Swapping residues in a minibinder against a Streptomyces copper-transporting ATPase

The starting design is a 94-residue minibinder set against a copper-transporting ATPase from Streptomyces, possibly just one domain of that protein. All structures and binding outcomes here are computed, and none has been tested by experiment.

Target sequence: MVQVYGLKGTSRAHFVQAVSCELKSLPGVGDLQAGLPSGKVTVNSEQPLDRAAVAAAVDEGGYELLGGEAQ

Starting binder: SYLRFALDPLSEDDFRLIFFVPLGDSLLERFLEKSGVKESDYKAEEPEIKDGYTIYTLFVSKKTMDRIDDFLNANEAVVTVDKDNNPYFTVDIN

In silico complex, binder last:
Amino acid sequence: MVQVYGLKGTSRAHFVQAVSCELKSLPGVGDLQAGLPSGKVTVNSEQPLDRAAVAAAVDEGGYELLGGEAQ
Amino acid sequence: SYLRFALDPLSEDDFRLIFFVPLGDSLLERFLEKSGVKESDYKAEEPEIKDGYTIYTLFVSKKTMDRIDDFLNANEAVVTVDKDNNPYFTVDIN
Repeated sequence: MVQVYGLKGTSRAHFVQAVSCELKSLPGVGDLQAGLPSGKVTVNSEQPLDRAAVAAAVDEGGYELLGGEAQ
Repeated sequence: SYLRFALDPLSEDDFRLIFFVPLGDSLLERFLEKSGVKESDYKAEEPEIKDGYTIYTLFVSKKTMDRIDDFLNANEAVVTVDKDNNPYFTVDIN
């Protein structure tokens, strides 16, 4: 399944890269792409990701997960 | 045309960029021209040829990386993380 998350923060390439690597490391994550400057991360996973786990990974990268539900 | 590269932040002020350019292609030259990066803005290693690609390794300062960031954002660059957890960027260079 595909889920889309928004990142709030700077659109610096190496920060988006760091968050993407953190998200990719979550259990069940398959394909992952993140876009600049949108900060939109598209995640393909076996099951819906735990929103708390996503928020924690994003926070580790120095970003804040935008509010609202995954689309 | 899409340019593929890896980005390694070596320190707060130093960045390594590794570009994978198909043989005979001017993608790196066009990228540097469009991003406003001049020869004086980077140090380069001798290019390597491997598996149909020329691999260019450039070292840039934070100031130059900031200009590259502006270009990446303006051109909607995408970061992908592969199955081995290796991130890479792609950006359309027209």

The binder's fifth strand pairs with a target strand, with backbone hydrogen bonds from binder V79 and A77 to target A34 and L36. Binder L7, F15, V81, P87 and F89 cover a target helix running from A13 to K24. From the binder's second helix, D66 and D69 form salt bridges with target loop residue R12. Each round alters the parent, meaning the best design so far, and all swaps are in the binder.

1. What does K62E/V78T/F89H do? It ranks better and becomes the parent. In the sixth strand, H89 keeps the phenylalanine's contact with target A13 and hydrogen-bonds to target Q17, where there was only packing. E62 removes a positive charge near target R12 without making a steady contact, and T78 rests against target Q33 as valine did. The new bond and reduced repulsion may both help, but their effects are not separated.

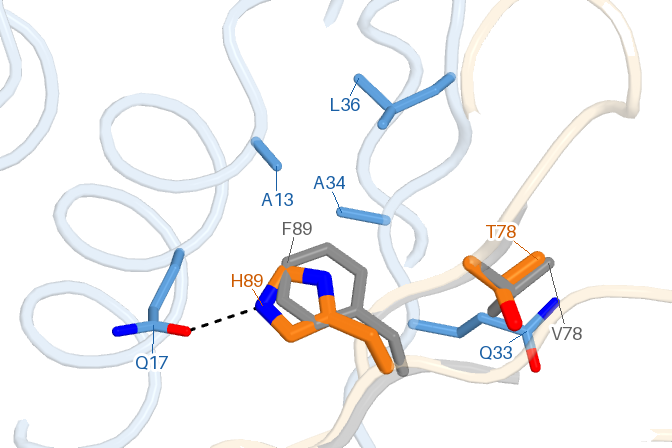
F89H and V78T with target A13, Q17, Q33, A34 and L36, showing old side chains in gray, new ones in orange and target residues in blue. Only one of the repeated predictions is pictured each time, with dashes for its possible hydrogen bonds; the text goes by what most predictions agree on, which may be fewer bonds.

2. How does A6K/P47S compare? Computed binding is about the same, so the parent stays. Neither position, one in the first strand and one in a loop, touches the target steadily before or after.

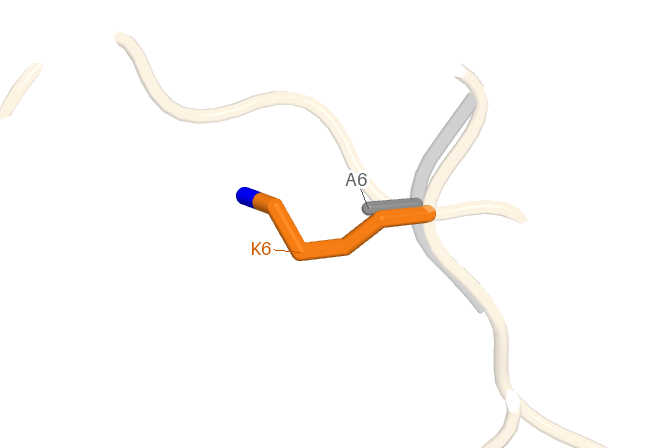
A6K, with no target residue near enough to draw.

3. What happens with D69R, in the second helix? It ranks far worse and is dropped. The aspartate lies against target R12, pairs with its charge and hydrogen-bonds to the backbone of target A13. The variant cannot be placed reliably on the target, plausibly because a long, positive side chain now faces another arginine.

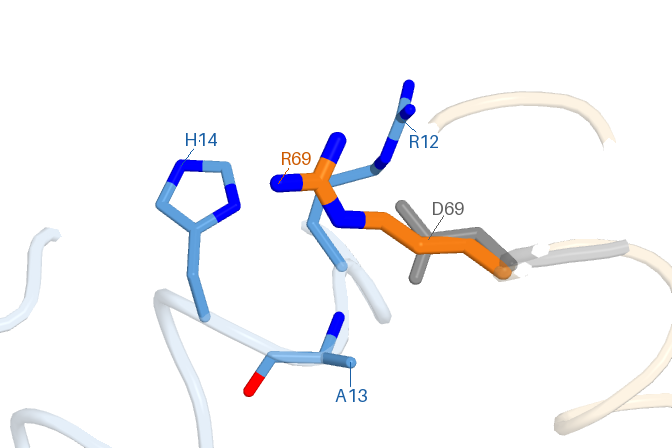
D69R laid onto the parent's pose, beside target R12, A13 and H14.

4. Does P87T, in the sixth strand, change the prediction? Computed binding goes up, and the swap is kept. Proline touches target Q17 and C21, while threonine touches only Q17. Nearby, binder T80 trades packing for a hydrogen bond with target Q33, and binder V81 leaves target C21 but gains packing and a backbone hydrogen bond with target L32. Threonine suits strands better than proline and may let the sheet settle into longer pairing with the target.

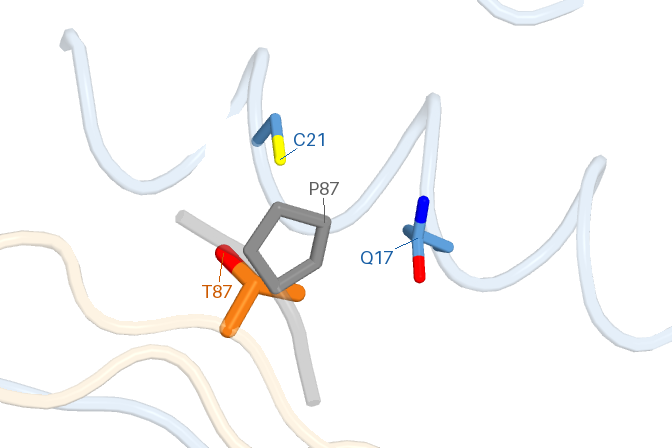
P87T beside target Q17 and C21.

5. What about S26T, in the first helix? The ranking holds roughly level, and the parent stays. Neither serine nor threonine makes steady contact with the target here.

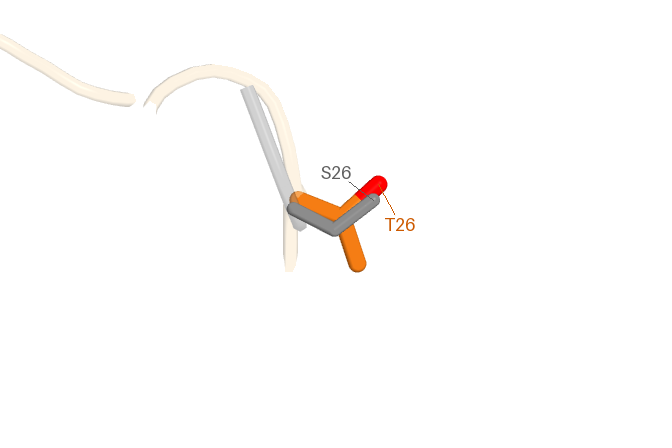
S26T, with no target residue within drawing range.

6. How does L72M/N85F fare? It comes out about even in the prediction and is not kept. In the sixth strand, N85 hydrogen-bonds to target K24, whereas F85 lies against target C21 and K24, perhaps an even trade of polar for nonpolar contact. Helix position 72 only grazes the target with either side chain.

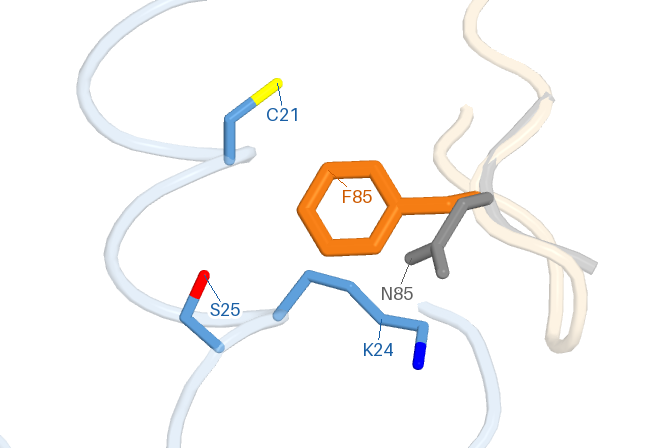
N85F with target C21, K24 and S25.

7. What follows from F15A/T80E/V81I? The calculation disfavors it, so the parent stays. Alanine loses the second-strand contact between F15 and target H14. In the fifth strand, E80 keeps the hydrogen bond to target Q33 and adds packing, while I81 adds target C21 to its neighbors. A salt bridge to target R12 also shifts from binder D66 to D70. Uncovering H14 is a plausible cost, but no swap is tested alone.

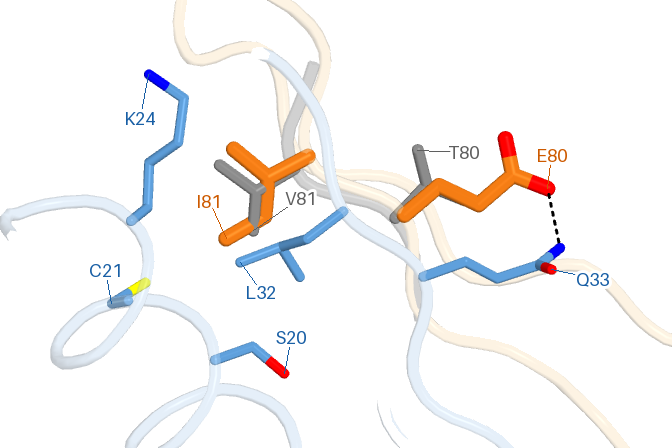
V81I and T80E with target S20, C21, K24, L32 and Q33.

8. What does H89N do? It is predicted to diminish binding and is set aside. Histidine covers target A13 and hydrogen-bonds to target Q17, while asparagine only brushes them. Though polar, it seems too short to do either job.

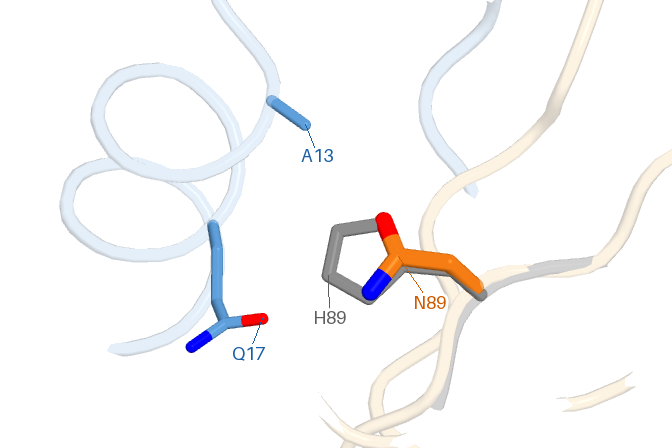
H89N beside target A13 and Q17.

9. Where does T87P/H89Y/I93L land? It comes out far behind in the prediction and is dropped. Y89 touches and hydrogen-bonds to both target A13 and Q17, and position 93 stays clear of the target. Proline at 87 regains target C21, but binder T80 loses its bond to target Q33, and binder V79 and V81 lose packing with target Q17 and L32. This partly reverses round 4, making proline a suspect, though the larger tyrosine could contribute.

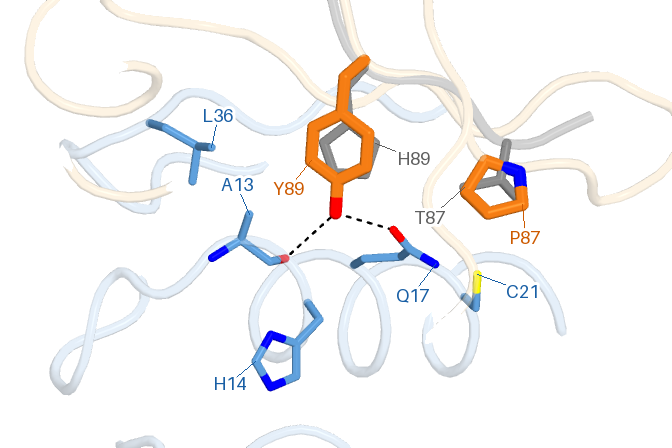
H89Y and T87P with target A13, H14, Q17, C21 and L36.

10. How does D69G/H89Q compare? It ranks worse, leaving the parent in place. Glycine gives up the salt bridge to target R12 and the hydrogen bond to the A13 backbone. Glutamine at 89 still bonds to target Q17 but no longer covers A13. Either loss could matter.

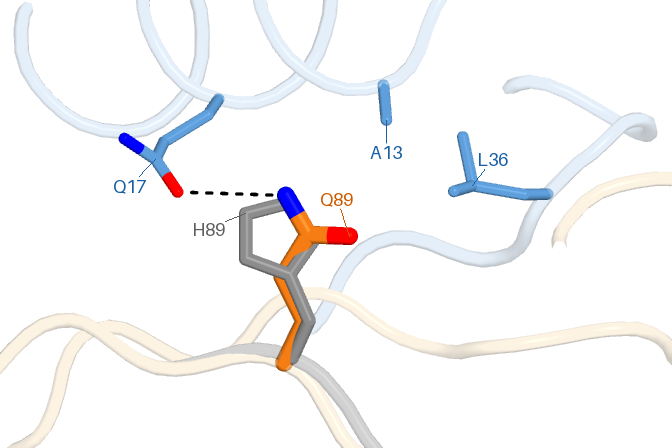
H89Q with target A13, Q17 and L36.

11. What is the effect of K83R, in a binder loop? Predicted binding hardly moves, and the swap is not kept. Lysine skims target K24, G30 and D31, while arginine settles against G30. That peripheral contact appears to add little.

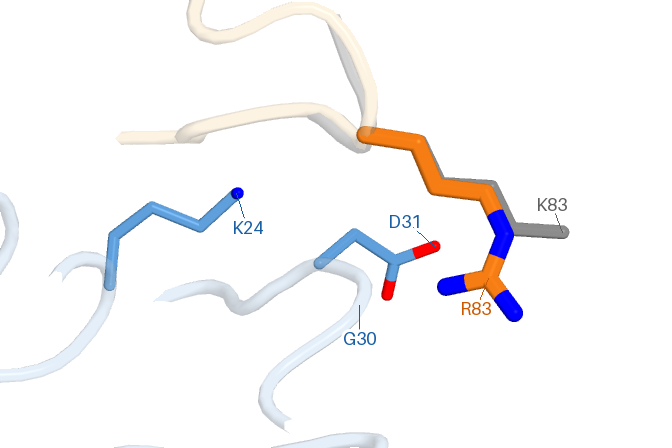
K83R beside target K24, G30 and D31.

12. What does D25E/V81I bring? It is favored by the calculation and becomes the parent. I81 keeps valine's contacts with target S20, K24 and L32, including the backbone bond, and also reaches C21. Binder N73 gains contact with target L36. Loop position 25 makes no steady contact either way, so fuller packing between the target's helix and strand is the likelier explanation, though unproven. It also suggests that the other swaps carried the cost in round 7.

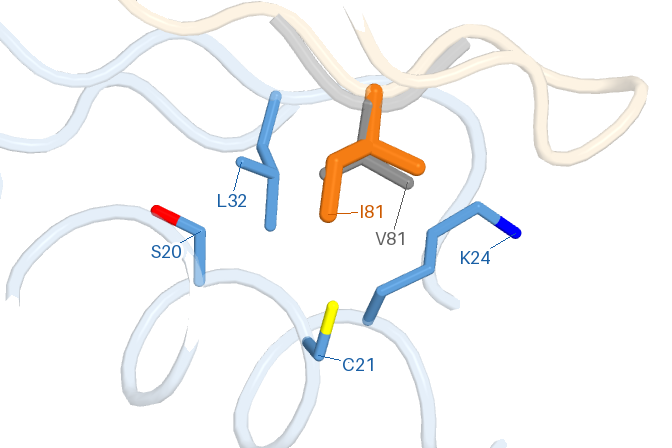
V81I among target S20, C21, K24 and L32.

13. How does D69A/V79Y/K83R fare? Computed binding goes down sharply, and the parent stays. Alanine loses the aspartate's bonds to target R12 and A13. In the fifth strand, Y79 keeps its backbone bond to target A34 but trades contact with V16 for S20. New salt bridges, from binder R83 to target D31 and binder D70 to target R12, do not rescue the combination.

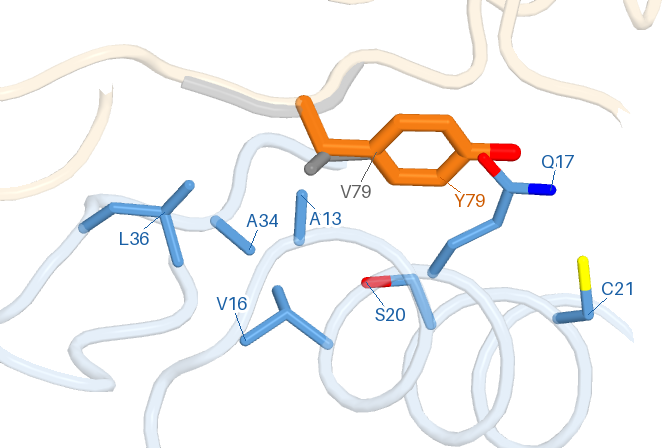
V79Y with target A13, V16, Q17, S20, C21, A34 and L36.

14. What happens with L72F/E76M/I81H? It ranks far worse and is discarded. H81 retains isoleucine's contacts and adds a hydrogen bond to target S20. F72 now meets target A13, and loop position 76 still only grazes target L36 and P37. These contacts do not explain the drop, though burying a polar ring at 81 or crowding at 72 might.

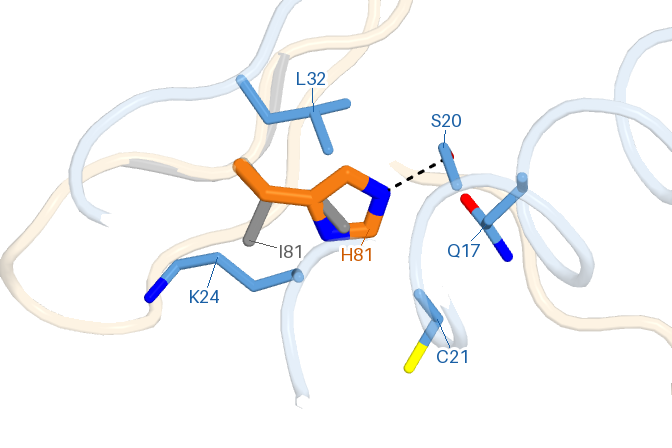
I81H with target Q17, S20, C21, K24 and L32.

15. What does D69Q do? It comes out behind in the prediction and is not kept. Glutamine still touches target R12 and hydrogen-bonds to the backbone of target A13, and now S11 too, but it cannot form the salt bridge. Binder N73 also loses its bonds to target S11 and its contact with L36. Hydrogen bonding apparently cannot fully replace the aspartate's charge and fit.

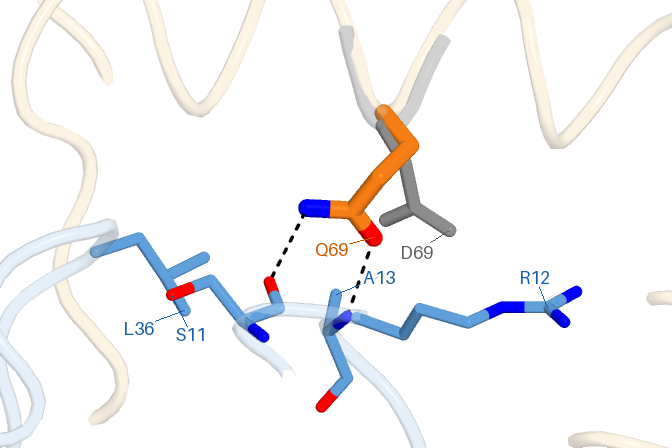
D69Q with target S11, R12, A13 and L36.

16. And D69A on its own? It is predicted to diminish binding greatly, so the parent stays. Alanine makes neither the salt bridge nor the backbone hydrogen bond and merely brushes target R12 and A13. Contacts from binder P9 to target H14 and from binder N73 to target L36 also go. This swap alone could account for the fall in round 13.

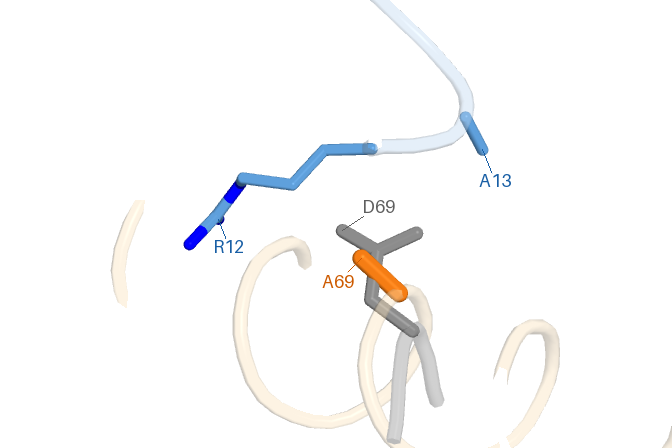
D69A beside target R12 and A13.

The best design comes from round 12 and carries D25E/K62E/V78T/V81I/P87T/F89H. It ranks far better than the start, and its interface is predicted with confidence.

Final binder: SYLRFALDPLSEDDFRLIFFVPLGESLLERFLEKSGVKESDYKAEEPEIKDGYTIYTLFVSEKTMDRIDDFLNANEATVTIDKDNNTYHTVDIN

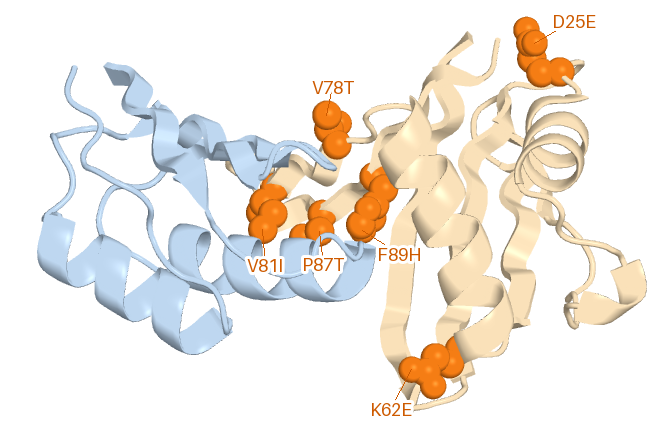
The final complex, with the target in pale blue, the binder in pale orange and side chains that differ from the start as orange spheres.

Against this target, the predictions most clearly favor aspartate at binder position 69, pairing with target R12 and bonding to the A13 backbone. Every design replacing it ranks worse, so avoid a neutral or positive side chain there. At binder 89 they favor histidine, which both covers target A13 and bonds to Q17. The shorter asparagine falls behind, as do combinations containing glutamine or tyrosine.

They also favor extended backbone pairing from binder 77, 79 and 81 to target L36, A34 and L32, with threonine rather than proline at binder 87. The best design fills the space beside target C21 and L32 with a branched, nonpolar isoleucine at 81, and keeps V79 against target V16 and F15 against target H14, though these choices are tested only in combinations. The swaps tried at binder 6, 26, 47, 83 and 85 offer little predicted gain, and extra contacts alone do not assure a better ranking.